Arginines, Acids and an Exposed Strand: Designing a Nanobody Against a Putative Nuclease

The target was a putative pre-16S rRNA nuclease from the Terrabacteria group, and the binder was a nanobody. The site poses a mixed problem. An exposed strand offers backbone groups to pair with, acidic side chains sit on and beside that strand, and a basic helix leads into a loop nearby. A binder has to satisfy the strand, answer the acids and avoid putting positive charge against the basic patch. Everything here, structures and outcomes alike, comes from computer prediction; no binding was measured.

Target sequence: MRRGVRLAFDVGRARIGVAACDAQSILCTPVETLYRDKRGVGHLDDVDDLIDEYRPIEIIVGLPKNMDGTEGMSARDARKFARQVALRHRDIAVRLVDERLTTVSAHRALHESGRSMRSHRAVVDQVSAVLILELALEIEEKTGEPAGEQVSRKGPDGGHIRGLQR

Starting nanobody: EVQLVESGGGVVQPGGSLRLSCAASGSDFSTVISAWYRQAPGKQRELVALIFSDGDTDSADSVKGRFTISRVNAKDTVYLQMNSLRPEDTALYYCYMLVRRGSRERNYWGQGTLVTVSS

Structure prediction before any mutation:
Amino acid sequence: MRRGVRLAFDVGRARIGVAACDAQSILCTPVETLYRDKRGVGHLDDVDDLIDEYRPIEIIVGLPKNMDGTEGMSARDARKFARQVALRHRDIAVRLVDERLTTVSAHRALHESGRSMRSHRAVVDQVSAVLILELALEIEEKTGEPAGEQVSRKGPDGGHIRGLQR
Amino acid sequence: EVQLVESGGGVVQPGGSLRLSCAASGSDFSTVISAWYRQAPGKQRELVALIFSDGDTDSADSVKGRFTISRVNAKDTVYLQMNSLRPEDTALYYCYMLVRRGSRERNYWGQGTLVTVSS
Repeated sequence: MRRGVRLAFDVGRARIGVAACDAQSILCTPVETLYRDKRGVGHLDDVDDLIDEYRPIEIIVGLPKNMDGTEGMSARDARKFARQVALRHRDIAVRLVDERLTTVSAHRALHESGRSMRSHRAVVDQVSAVLILELALEIEEKTGEPAGEQVSRKGPDGGHIRGLQR
Repeated sequence: EVQLVESGGGVVQPGGSLRLSCAASGSDFSTVISAWYRQAPGKQRELVALIFSDGDTDSADSVKGRFTISRVNAKDTVYLQMNSLRPEDTALYYCYMLVRRGSRERNYWGQGTLVTVSS
């Protein structure tokens, strides 16, 4: 398995949960929550700052499909976010990882640790990002291949870049 | 940047009391959640007590009635008053804060302060 820092993002309408793993790709920890303005790009500047801080080899974005496998507005928003990040950071692979395999334990753990919904949502997003990242690393460990679907790093007038990473 | 400084740990006999404190320093931040966690040898880190920015508190069942979390907003200091201490309360106690700066909320952890309860 490739060793290096990853950043993972759990993308929601108002908030984005952030997690990172260590340089040995062993321990995943919650990092922070970004508050977004859907009309602006301030949260993408925050992502740029995180990338400068953590120097990741790869970025993981959760893909919140409906349980029947269809993609609604949340999945489309995650894809848009992932595309925006990939275009801003063309030297780093961005991958979408299916969230359906990650969700129940994070919600239960947060519920057991707190009683107020306003604070729980921010922490839940970070824990969800940890679980997304842990799944991605487990898949790569088991298969020898990076997890999820790679997002294009080419602009509108360029060709699609297929990032094959080992 | 926000820095957390913990103090108040030590060795105490069963039935005794300790008061832990955690001071947050830095500029242009507000605290959303403050909490104390603990980790005993060979165990997972667990939540002991938390306090929200509006003053609401919660605590683990194992410490209810014995431990009280409180905050002094003007000092950015969080306390854990620990009474009726038991040997099973022996652990490394960590201060935690969820801190808001602008559009970002980040987790901060202290380095831990050791509490040992033994006869």

Numbering simply counts along each chain. In the starting model, the binder's third loop (CDR3) did most of the work. The backbones of Ser103 and Glu105 paired with target Tyr35 and Thr33, while Arg104 and Arg106 faced target acids. The second loop (CDR2) reached Arg115, Ser116 and Arg118. Each round tested swaps on the incumbent, the best design so far.

Round 1. The swaps were Asp58→Leu in CDR2 and Arg106→Lys in CDR3. Asp58 formed a salt bridge with target Arg115; Arg106 packed against Glu32 and bridged both Glu32 and Glu53. Here is the call for Asp58→Leu with Arg106→Lys: predicted binding is down, by a wide margin. The model settled on no reliable placement, so there were no new contacts to read. Leucine carries no charge to answer Arg115, which may have contributed. The starting design stayed the incumbent.

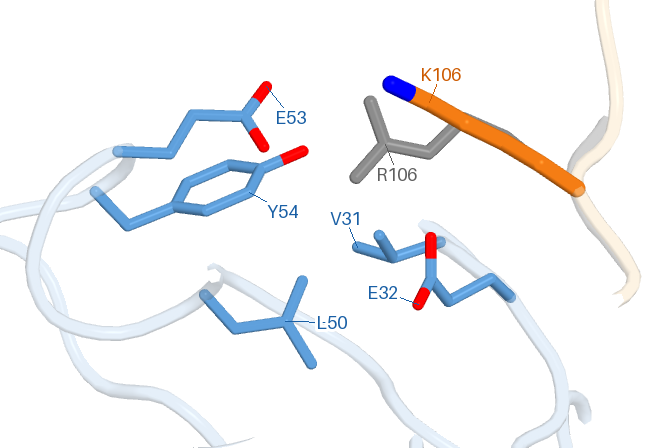
Arg106→Lys laid onto the earlier design's pose, with the old side chain in gray, the new one in orange and target residues Val31, Glu32, Leu50, Glu53 and Tyr54 in blue. Dashes in these pictures mark polar contacts in a single prediction; the text counts only contacts that most of the models share.

Round 2. Two CDR3 neighbors changed: Ser103→Asn and Arg104→Lys. Ser103 paired with Tyr35 through its backbone and hydrogen-bonded to Asp46 through its side chain. Arg104 bridged Glu32 and Asp49 and packed against Leu34 and Asp46. Annotation for Ser103→Asn with Arg104→Lys: strongly affinity-reducing, as predicted. Again no dependable pose emerged. Lysine keeps the charge but has fewer hydrogen-bonding groups than arginine, a possible reason. The incumbent was unchanged.

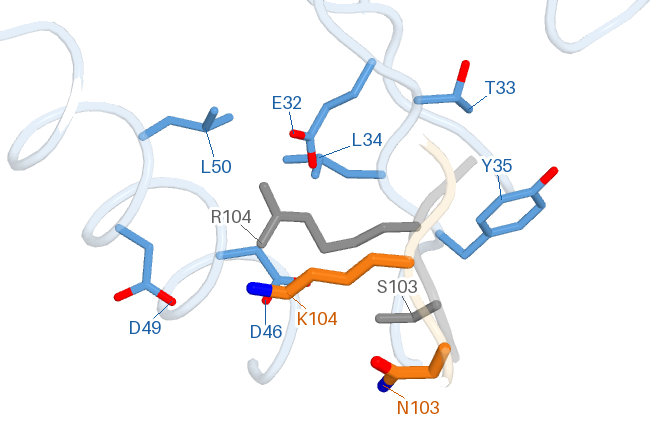
Ser103→Asn and Arg104→Lys, shown with target residues Glu32, Thr33, Leu34, Tyr35, Asp46, Asp49 and Leu50.

Round 3. Ser103→Leu was paired with Arg106→Lys. The old residues were the serine linked to Tyr35 and Asp46 and the arginine bridging Glu32 and Glu53. Scored Ser103→Leu with Arg106→Lys. Verdict: a large predicted loss. The model gave no trustworthy placement. Leucine's side chain cannot hydrogen-bond to Asp46, which may have hurt, though the lysine is an equal suspect. The incumbent stood.

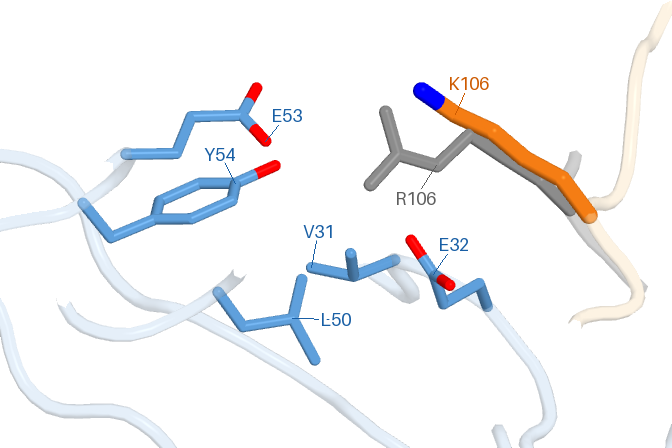
Arg106→Lys beside target residues Val31, Glu32, Leu50, Glu53 and Tyr54.

Round 4. Ser53→Gly in CDR2 came with Arg106→Ala in CDR3. Ser53 had no steady contact with the target, while Arg106 held its two glutamates. Ser53→Gly with Arg106→Ala / the target: predicted to be highly unfavorable. No firm pose came back. Alanine removes the positive charge facing Glu32 and Glu53, a likely factor, although glycine's flexibility at 53 was not tested separately. The incumbent remained.

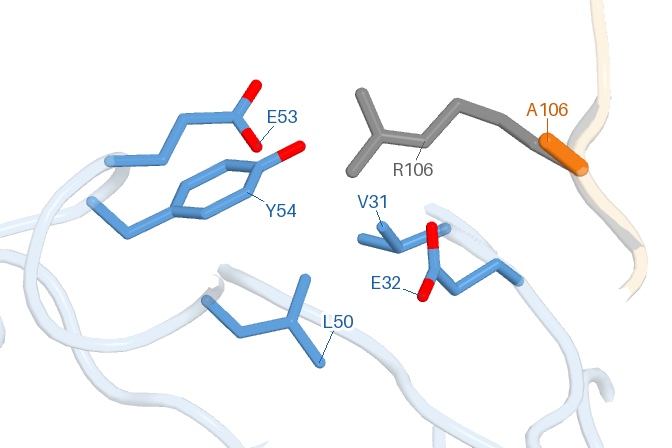
Arg106→Ala laid onto the earlier design's pose, near target residues Val31, Glu32, Leu50, Glu53 and Tyr54.

Round 5. Phe52→Lys in CDR2 joined Ser103→Asn in CDR3. Phe52 packed against target Ser116; Ser103 had its backbone pairing with Tyr35 and its side-chain bond to Asp46. In the Phe52→Lys, Ser103→Asn variant, the predicted bond with the target is stronger than in the incumbent. Lys52 found no steady partner. Asn103 kept the backbone pairing and packed against Tyr35, but lost the Asp46 bond. These contacts do not clearly explain the gain. Both swaps were carried forward. Since Asn103 was tolerated here, suspicion for Round 2 shifts toward Arg104→Lys.

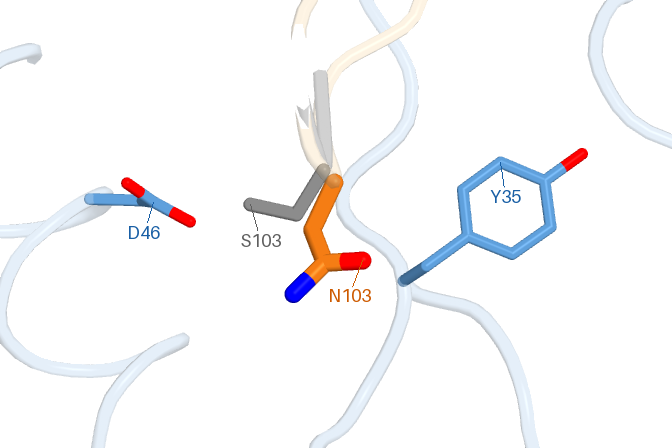
Ser103→Asn with target residues Tyr35 and Asp46.

Round 6. Leu98→Val and Arg100→Lys both fell in CDR3. Leu98 made only light contact with His120, Ala122, Val123 and Gln126, and Arg100 packed against Tyr35. Note on Leu98→Val with Arg100→Lys: predicted binding goes down. Neither new side chain kept a steady contact. Lysine lacks arginine's broad, flat end group, which may suit an aromatic ring better. The incumbent was kept.

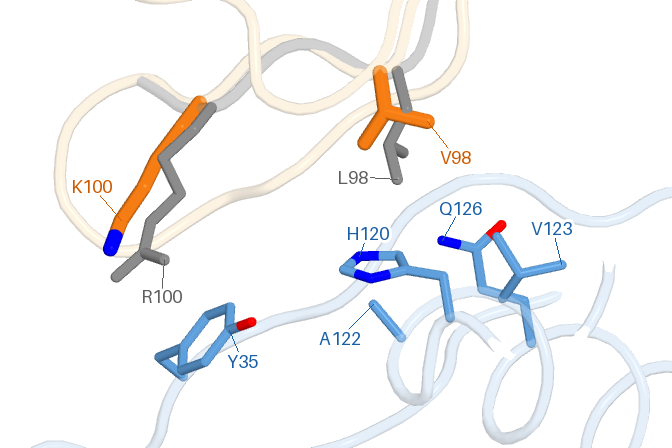
Leu98→Val and Arg100→Lys, with target residues Tyr35, His120, Ala122, Val123 and Gln126.

Round 7. Val99→Ile was combined with Glu105→Asp. Val99 touched nothing steadily. Glu105 paired with Thr33 through its backbone, and also hydrogen-bonded to and packed against Tyr35. Here is the call for Val99→Ile with Glu105→Asp: predicted binding is flat, or close to it. Ile99 stayed without a contact and Asp105 kept all of its predecessor's, though Arg100 and Asn103 lost their packing against Tyr35. Aspartate has the same charge as glutamate, which probably helped it substitute. Neither swap was carried forward.

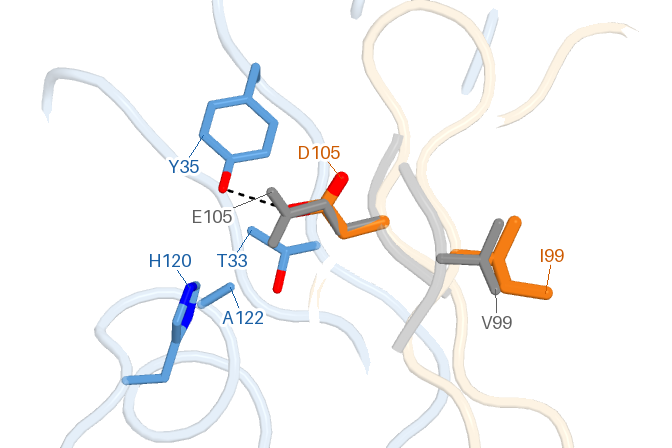
Val99→Ile and Glu105→Asp, shown with target residues Thr33, Tyr35, His120 and Ala122.

Round 8. Ile33→Asp changed the first loop (CDR1), and Arg100→Val changed CDR3. Ile33 packed against Met117 and His120, while Arg100 packed against Tyr35. Annotation for Ile33→Asp with Arg100→Val: predicted to be strongly affinity-reducing. No reliable complex formed in the model. Aspartate puts a charge where a greasy side chain had met Met117, a plausible cost. The incumbent did not change.

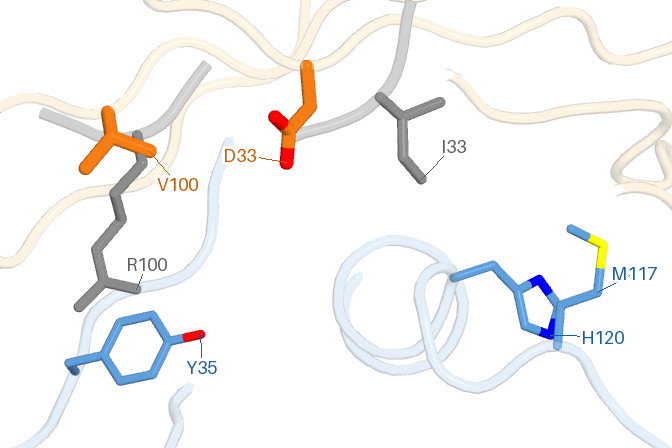
Ile33→Asp and Arg100→Val near target residues Tyr35, Met117 and His120.

Round 9. Asp58→Thr was tried with Asn107→Tyr, at the end of CDR3. In the incumbent, Asp58 no longer had a steady contact. Asn107 paired with Val31 through its backbone, while its side chain bonded to the backbone of Pro30 and to Gln126. Scored Asp58→Thr with Asn107→Tyr. Verdict: loss, and a large one by prediction. The pose shifted. Thr58 just grazed Ser116, and Leu50 moved onto His120. Tyr107 kept the Pro30 bond and packed against Pro30 and Val31, but lost the Val31 pairing and Gln126. Tyrosine's bulk may have disturbed that edge. The incumbent held.

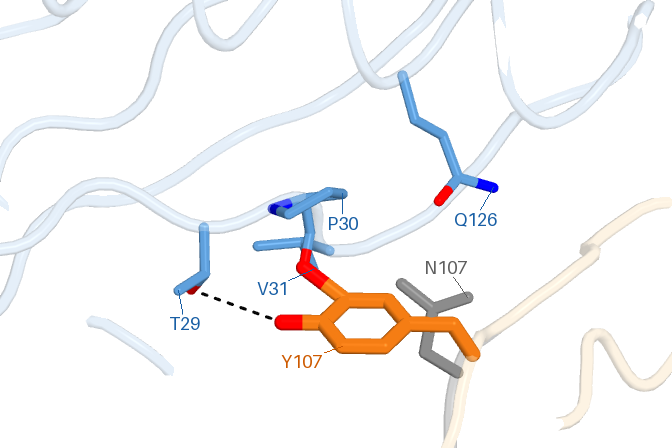
Asn107→Tyr with target residues Thr29, Pro30, Val31 and Gln126.

Round 10. Arg100→Lys returned, this time with Asn103→Ser, which restored the starting residue. Arg100 packed against Tyr35; Asn103 did too, besides pairing with its backbone. Arg100→Lys with Asn103→Ser / the target: unfavorable, by prediction. Lys100 again had no steady contact. Ser103 kept the backbone pairing and regained its bond to Asp46, so that bond did not make up for what was lost. Weaker packing around Tyr35 is a reasonable guess at the cause. The incumbent stayed.

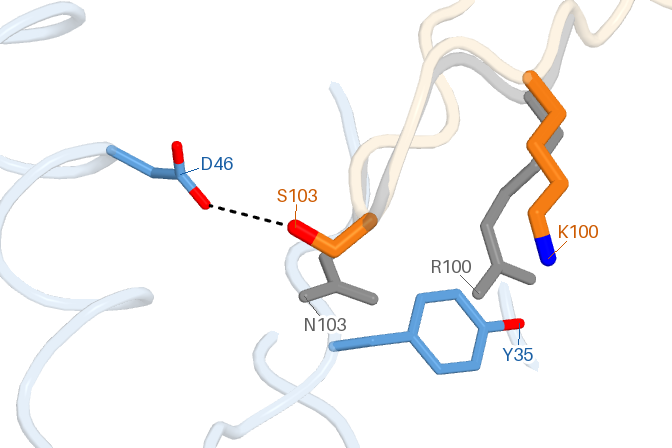
Arg100→Lys and Asn103→Ser beside target residues Tyr35 and Asp46.

Round 11. Tyr96→Gly and Arg106→Gln were both in CDR3. Tyr96 packed against Met117, and Arg106 bridged Glu32 and Glu53. In the Tyr96→Gly, Arg106→Gln variant, the predicted bond with the target is far weaker than in the incumbent. The model found no dependable placement. Glutamine is polar but uncharged, so it cannot replace the salt bridges; losing the tyrosine ring may also have mattered. Neither swap was kept.

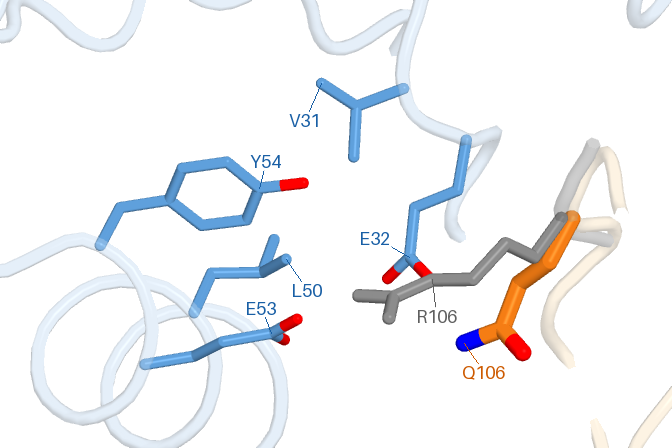
Arg106→Gln laid onto the earlier design's pose, with target residues Val31, Glu32, Leu50, Glu53 and Tyr54.

Round 12. Leu98→Arg was joined by Glu105→Asp, seen in Round 7. Leu98 lightly touched the loop around Ala122, and Glu105 held Thr33 and Tyr35. Note on Leu98→Arg with Glu105→Asp: predicted binding goes up. Arg98 hydrogen-bonded to Thr33, Tyr35 and the backbone of Ala122, and bridged Asp125. Asp105 kept the old contacts. The pose shifted, bringing Ile33 onto Ala122, Leu47 onto Arg118 and Tyr37 to the backbone of Ser119. Arg98's new charge pairing is the likelier source of the gain, but it was not isolated. Both swaps were carried forward.

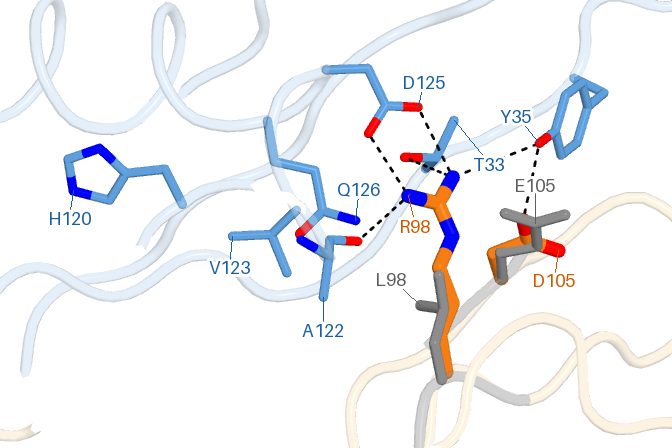
Leu98→Arg and Glu105→Asp among target residues Thr33, Tyr35, His120, Ala122, Val123, Asp125 and Gln126.

Round 13. Leu50→Thr in CDR2 came with Asn107→Ser. Leu50 packed against Arg121. Asn107 paired with Val31 through its backbone, and its side chain reached the backbones of Pro30 and Val31 as well as Gln126. Here is the call for Leu50→Thr with Asn107→Ser: predicted binding is sharply down. The pose moved again. Thr50 packed against Ser119, and Ser107 kept only Gln126. Tyr37 and Leu47 lost their contacts with Ser119 and Arg118. Serine's shorter side chain may reach less of the strand. The incumbent was retained.

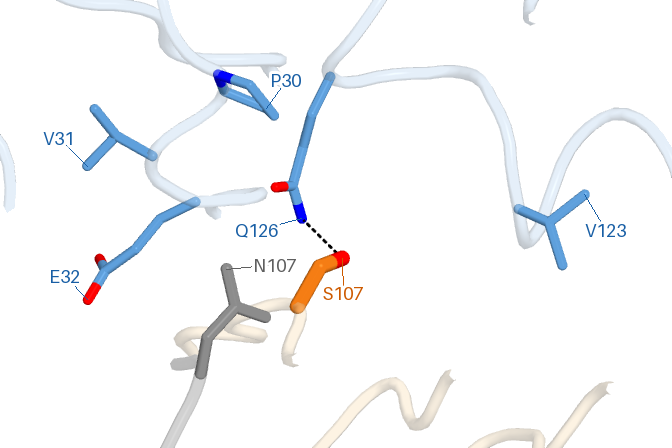
Asn107→Ser with target residues Pro30, Val31, Glu32, Val123 and Gln126.

Round 14. Tyr96→Gln was paired with Asp105→Arg. Tyr96 now packed against Ala122 and Val123, while Asp105 held Thr33 and Tyr35. Annotation for Tyr96→Gln with Asp105→Arg: strongly affinity-reducing in the model. No firm pose resulted. Arginine at 105 would sit between Arg104 and Arg106, and that crowding of positive charge may be costly. The incumbent was unchanged.

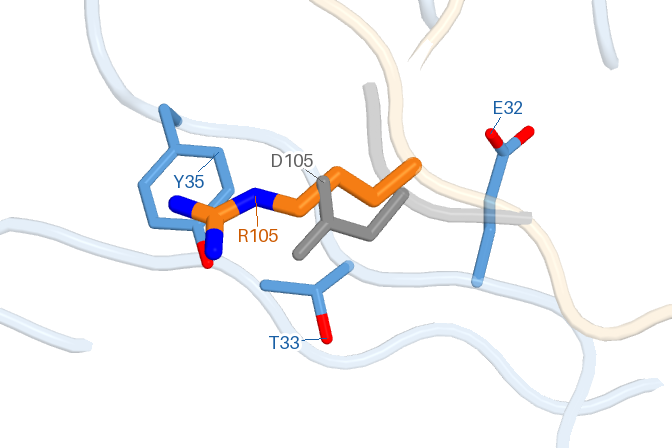
Asp105→Arg laid onto the earlier design's pose, near target residues Glu32, Thr33 and Tyr35.

Round 15. Arg106→Lys came back beside Asn107→Glu. Arg106 packed against Val31 and Glu32 and bridged Glu32 and Glu53; Asn107 held Pro30, Val31 and Gln126. Scored Arg106→Lys with Asn107→Glu. Verdict: a large loss, as predicted. There was no reliable placement to inspect. Glutamate adds negative charge close to an already acidic strand, one possible reason. The incumbent remained.

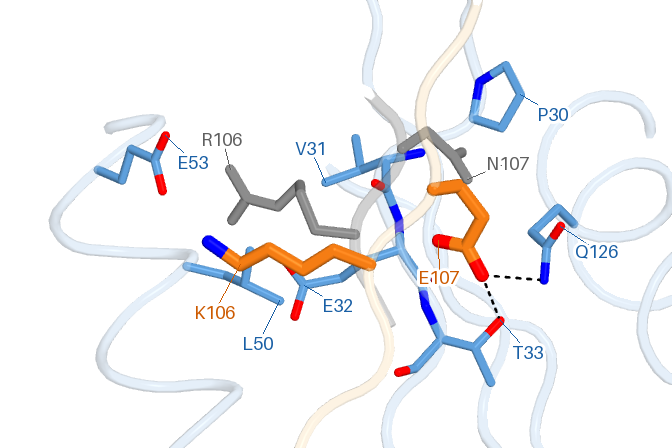
Arg106→Lys and Asn107→Glu with target residues Pro30, Val31, Glu32, Thr33, Leu50, Glu53 and Gln126.

Round 16. Ile33→Val was combined with Asp105→Gly. Ile33 packed against Ala122, and Asp105 held Thr33 and Tyr35. Ile33→Val with Asp105→Gly / the target: very unfavorable, by prediction. The model could not place the binder with confidence. Glycine has no side chain to bond with Tyr35, probably a greater change than trimming isoleucine to valine. Neither swap was adopted.

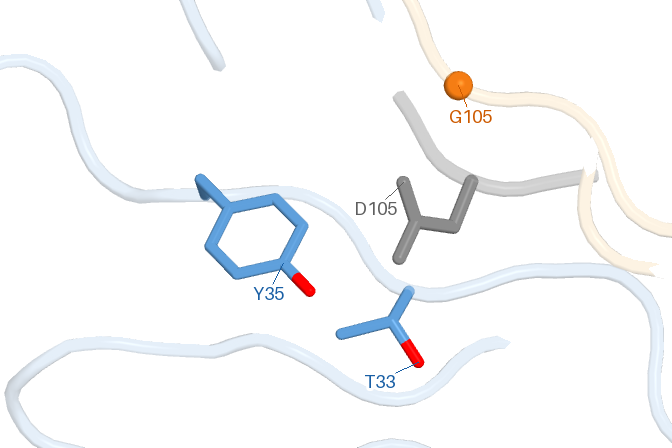
Asp105→Gly beside target residues Thr33 and Tyr35.

Round 17. Arg100→Lys was tried with Arg104→Leu. Arg100 now hydrogen-bonded to Tyr35 as well as packing against it, and Arg104 bridged Glu32 and Asp49. In the Arg100→Lys, Arg104→Leu variant, the predicted bond with the target is much weaker than in the incumbent. No dependable pose appeared. Leucine cannot answer the two acids, a likely contributor. The incumbent stood.

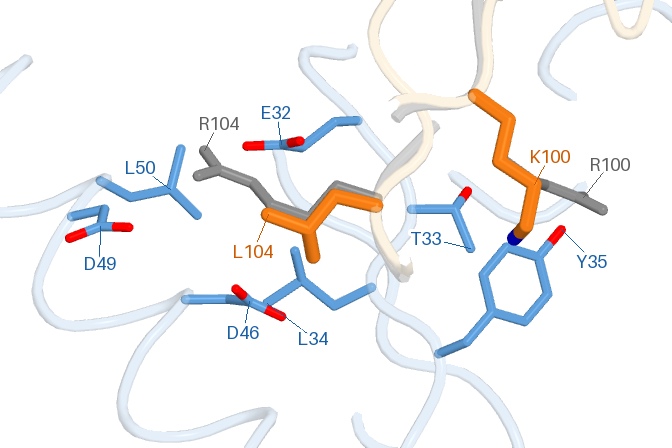
Arg100→Lys and Arg104→Leu laid onto the earlier design's pose, with target residues Glu32, Thr33, Leu34, Tyr35, Asp46, Asp49 and Leu50.

Round 18. Leu50→Asn was paired with Arg104→Pro. Leu50 packed against Arg121; Arg104 bridged Glu32 and Asp49 and packed against Leu34 and Asp46. Note on Leu50→Asn with Arg104→Pro: predicted binding goes down steeply. The model again offered no trustworthy placement. Proline removes the charge and also stiffens the backbone, either of which could hurt here. The incumbent was kept.

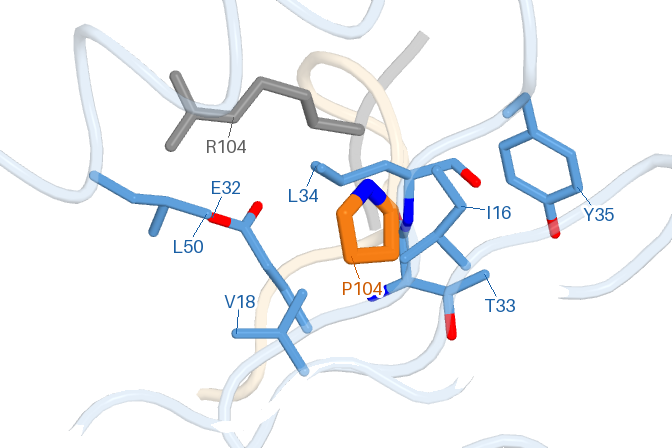
Arg104→Pro laid onto the earlier design's pose, near target residues Ile16, Val18, Glu32, Thr33, Leu34, Tyr35 and Leu50.

The best design was therefore the Round 12 variant, carrying Phe52→Lys, Leu98→Arg, Ser103→Asn and Glu105→Asp. It was predicted to bind far better than the start.

Best design: EVQLVESGGGVVQPGGSLRLSCAASGSDFSTVISAWYRQAPGKQRELVALIKSDGDTDSADSVKGRFTISRVNAKDTVYLQMNSLRPEDTALYYCYMRVRRGNRDRNYWGQGTLVTVSS

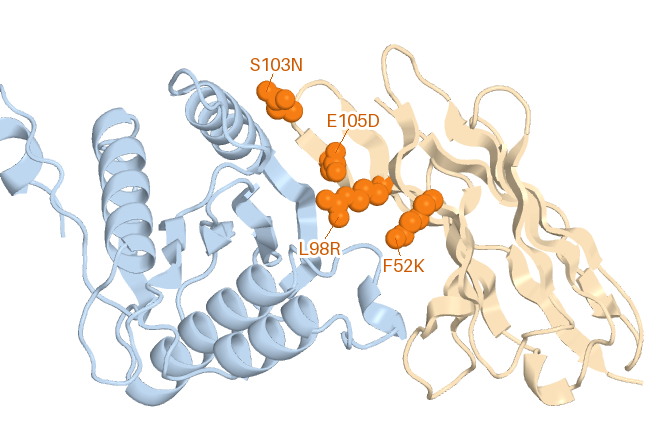
The whole final complex, with the target in pale blue, the binder in pale orange and the side chains that differ from the start as orange spheres.

What this target wants, as the predictions have it, is a CDR3 that pairs with the strand and meets its acids with arginine. Arg104 faces Glu32 and Asp49, and Arg106 faces Glu32 and Glu53. Every replacement tried at either position, lysine included, came with a large predicted loss, so positive charge alone did not seem to be enough. Those swaps always had partners, so the evidence is consistent rather than conclusive.

Between and beside them, position 105 favors a short acid: aspartate and glutamate made the same contacts, while arginine and glycine appeared only in poor variants. Position 103 needs its backbone pairing with Tyr35, and asparagine appeared in both improved designs. Asn107 is best left alone, since tyrosine, serine and glutamate all accompanied large losses. Arg100 is favored against Tyr35 over lysine or valine, and Arg98 looks valuable for reaching Asp125 and the loop.

Around the basic helix, the predictions favor keeping Ile33, Leu50 and Tyr96 for packing, and Asp58, which in the final model bridges Arg118 and Arg121. Lys52 is a loose end: it arrived with a gain, yet lies close to Arg121, which has the same charge. The things to avoid are lost charge opposite the acids, added positive charge at 105, and changes to the residues that hold the strand's edge.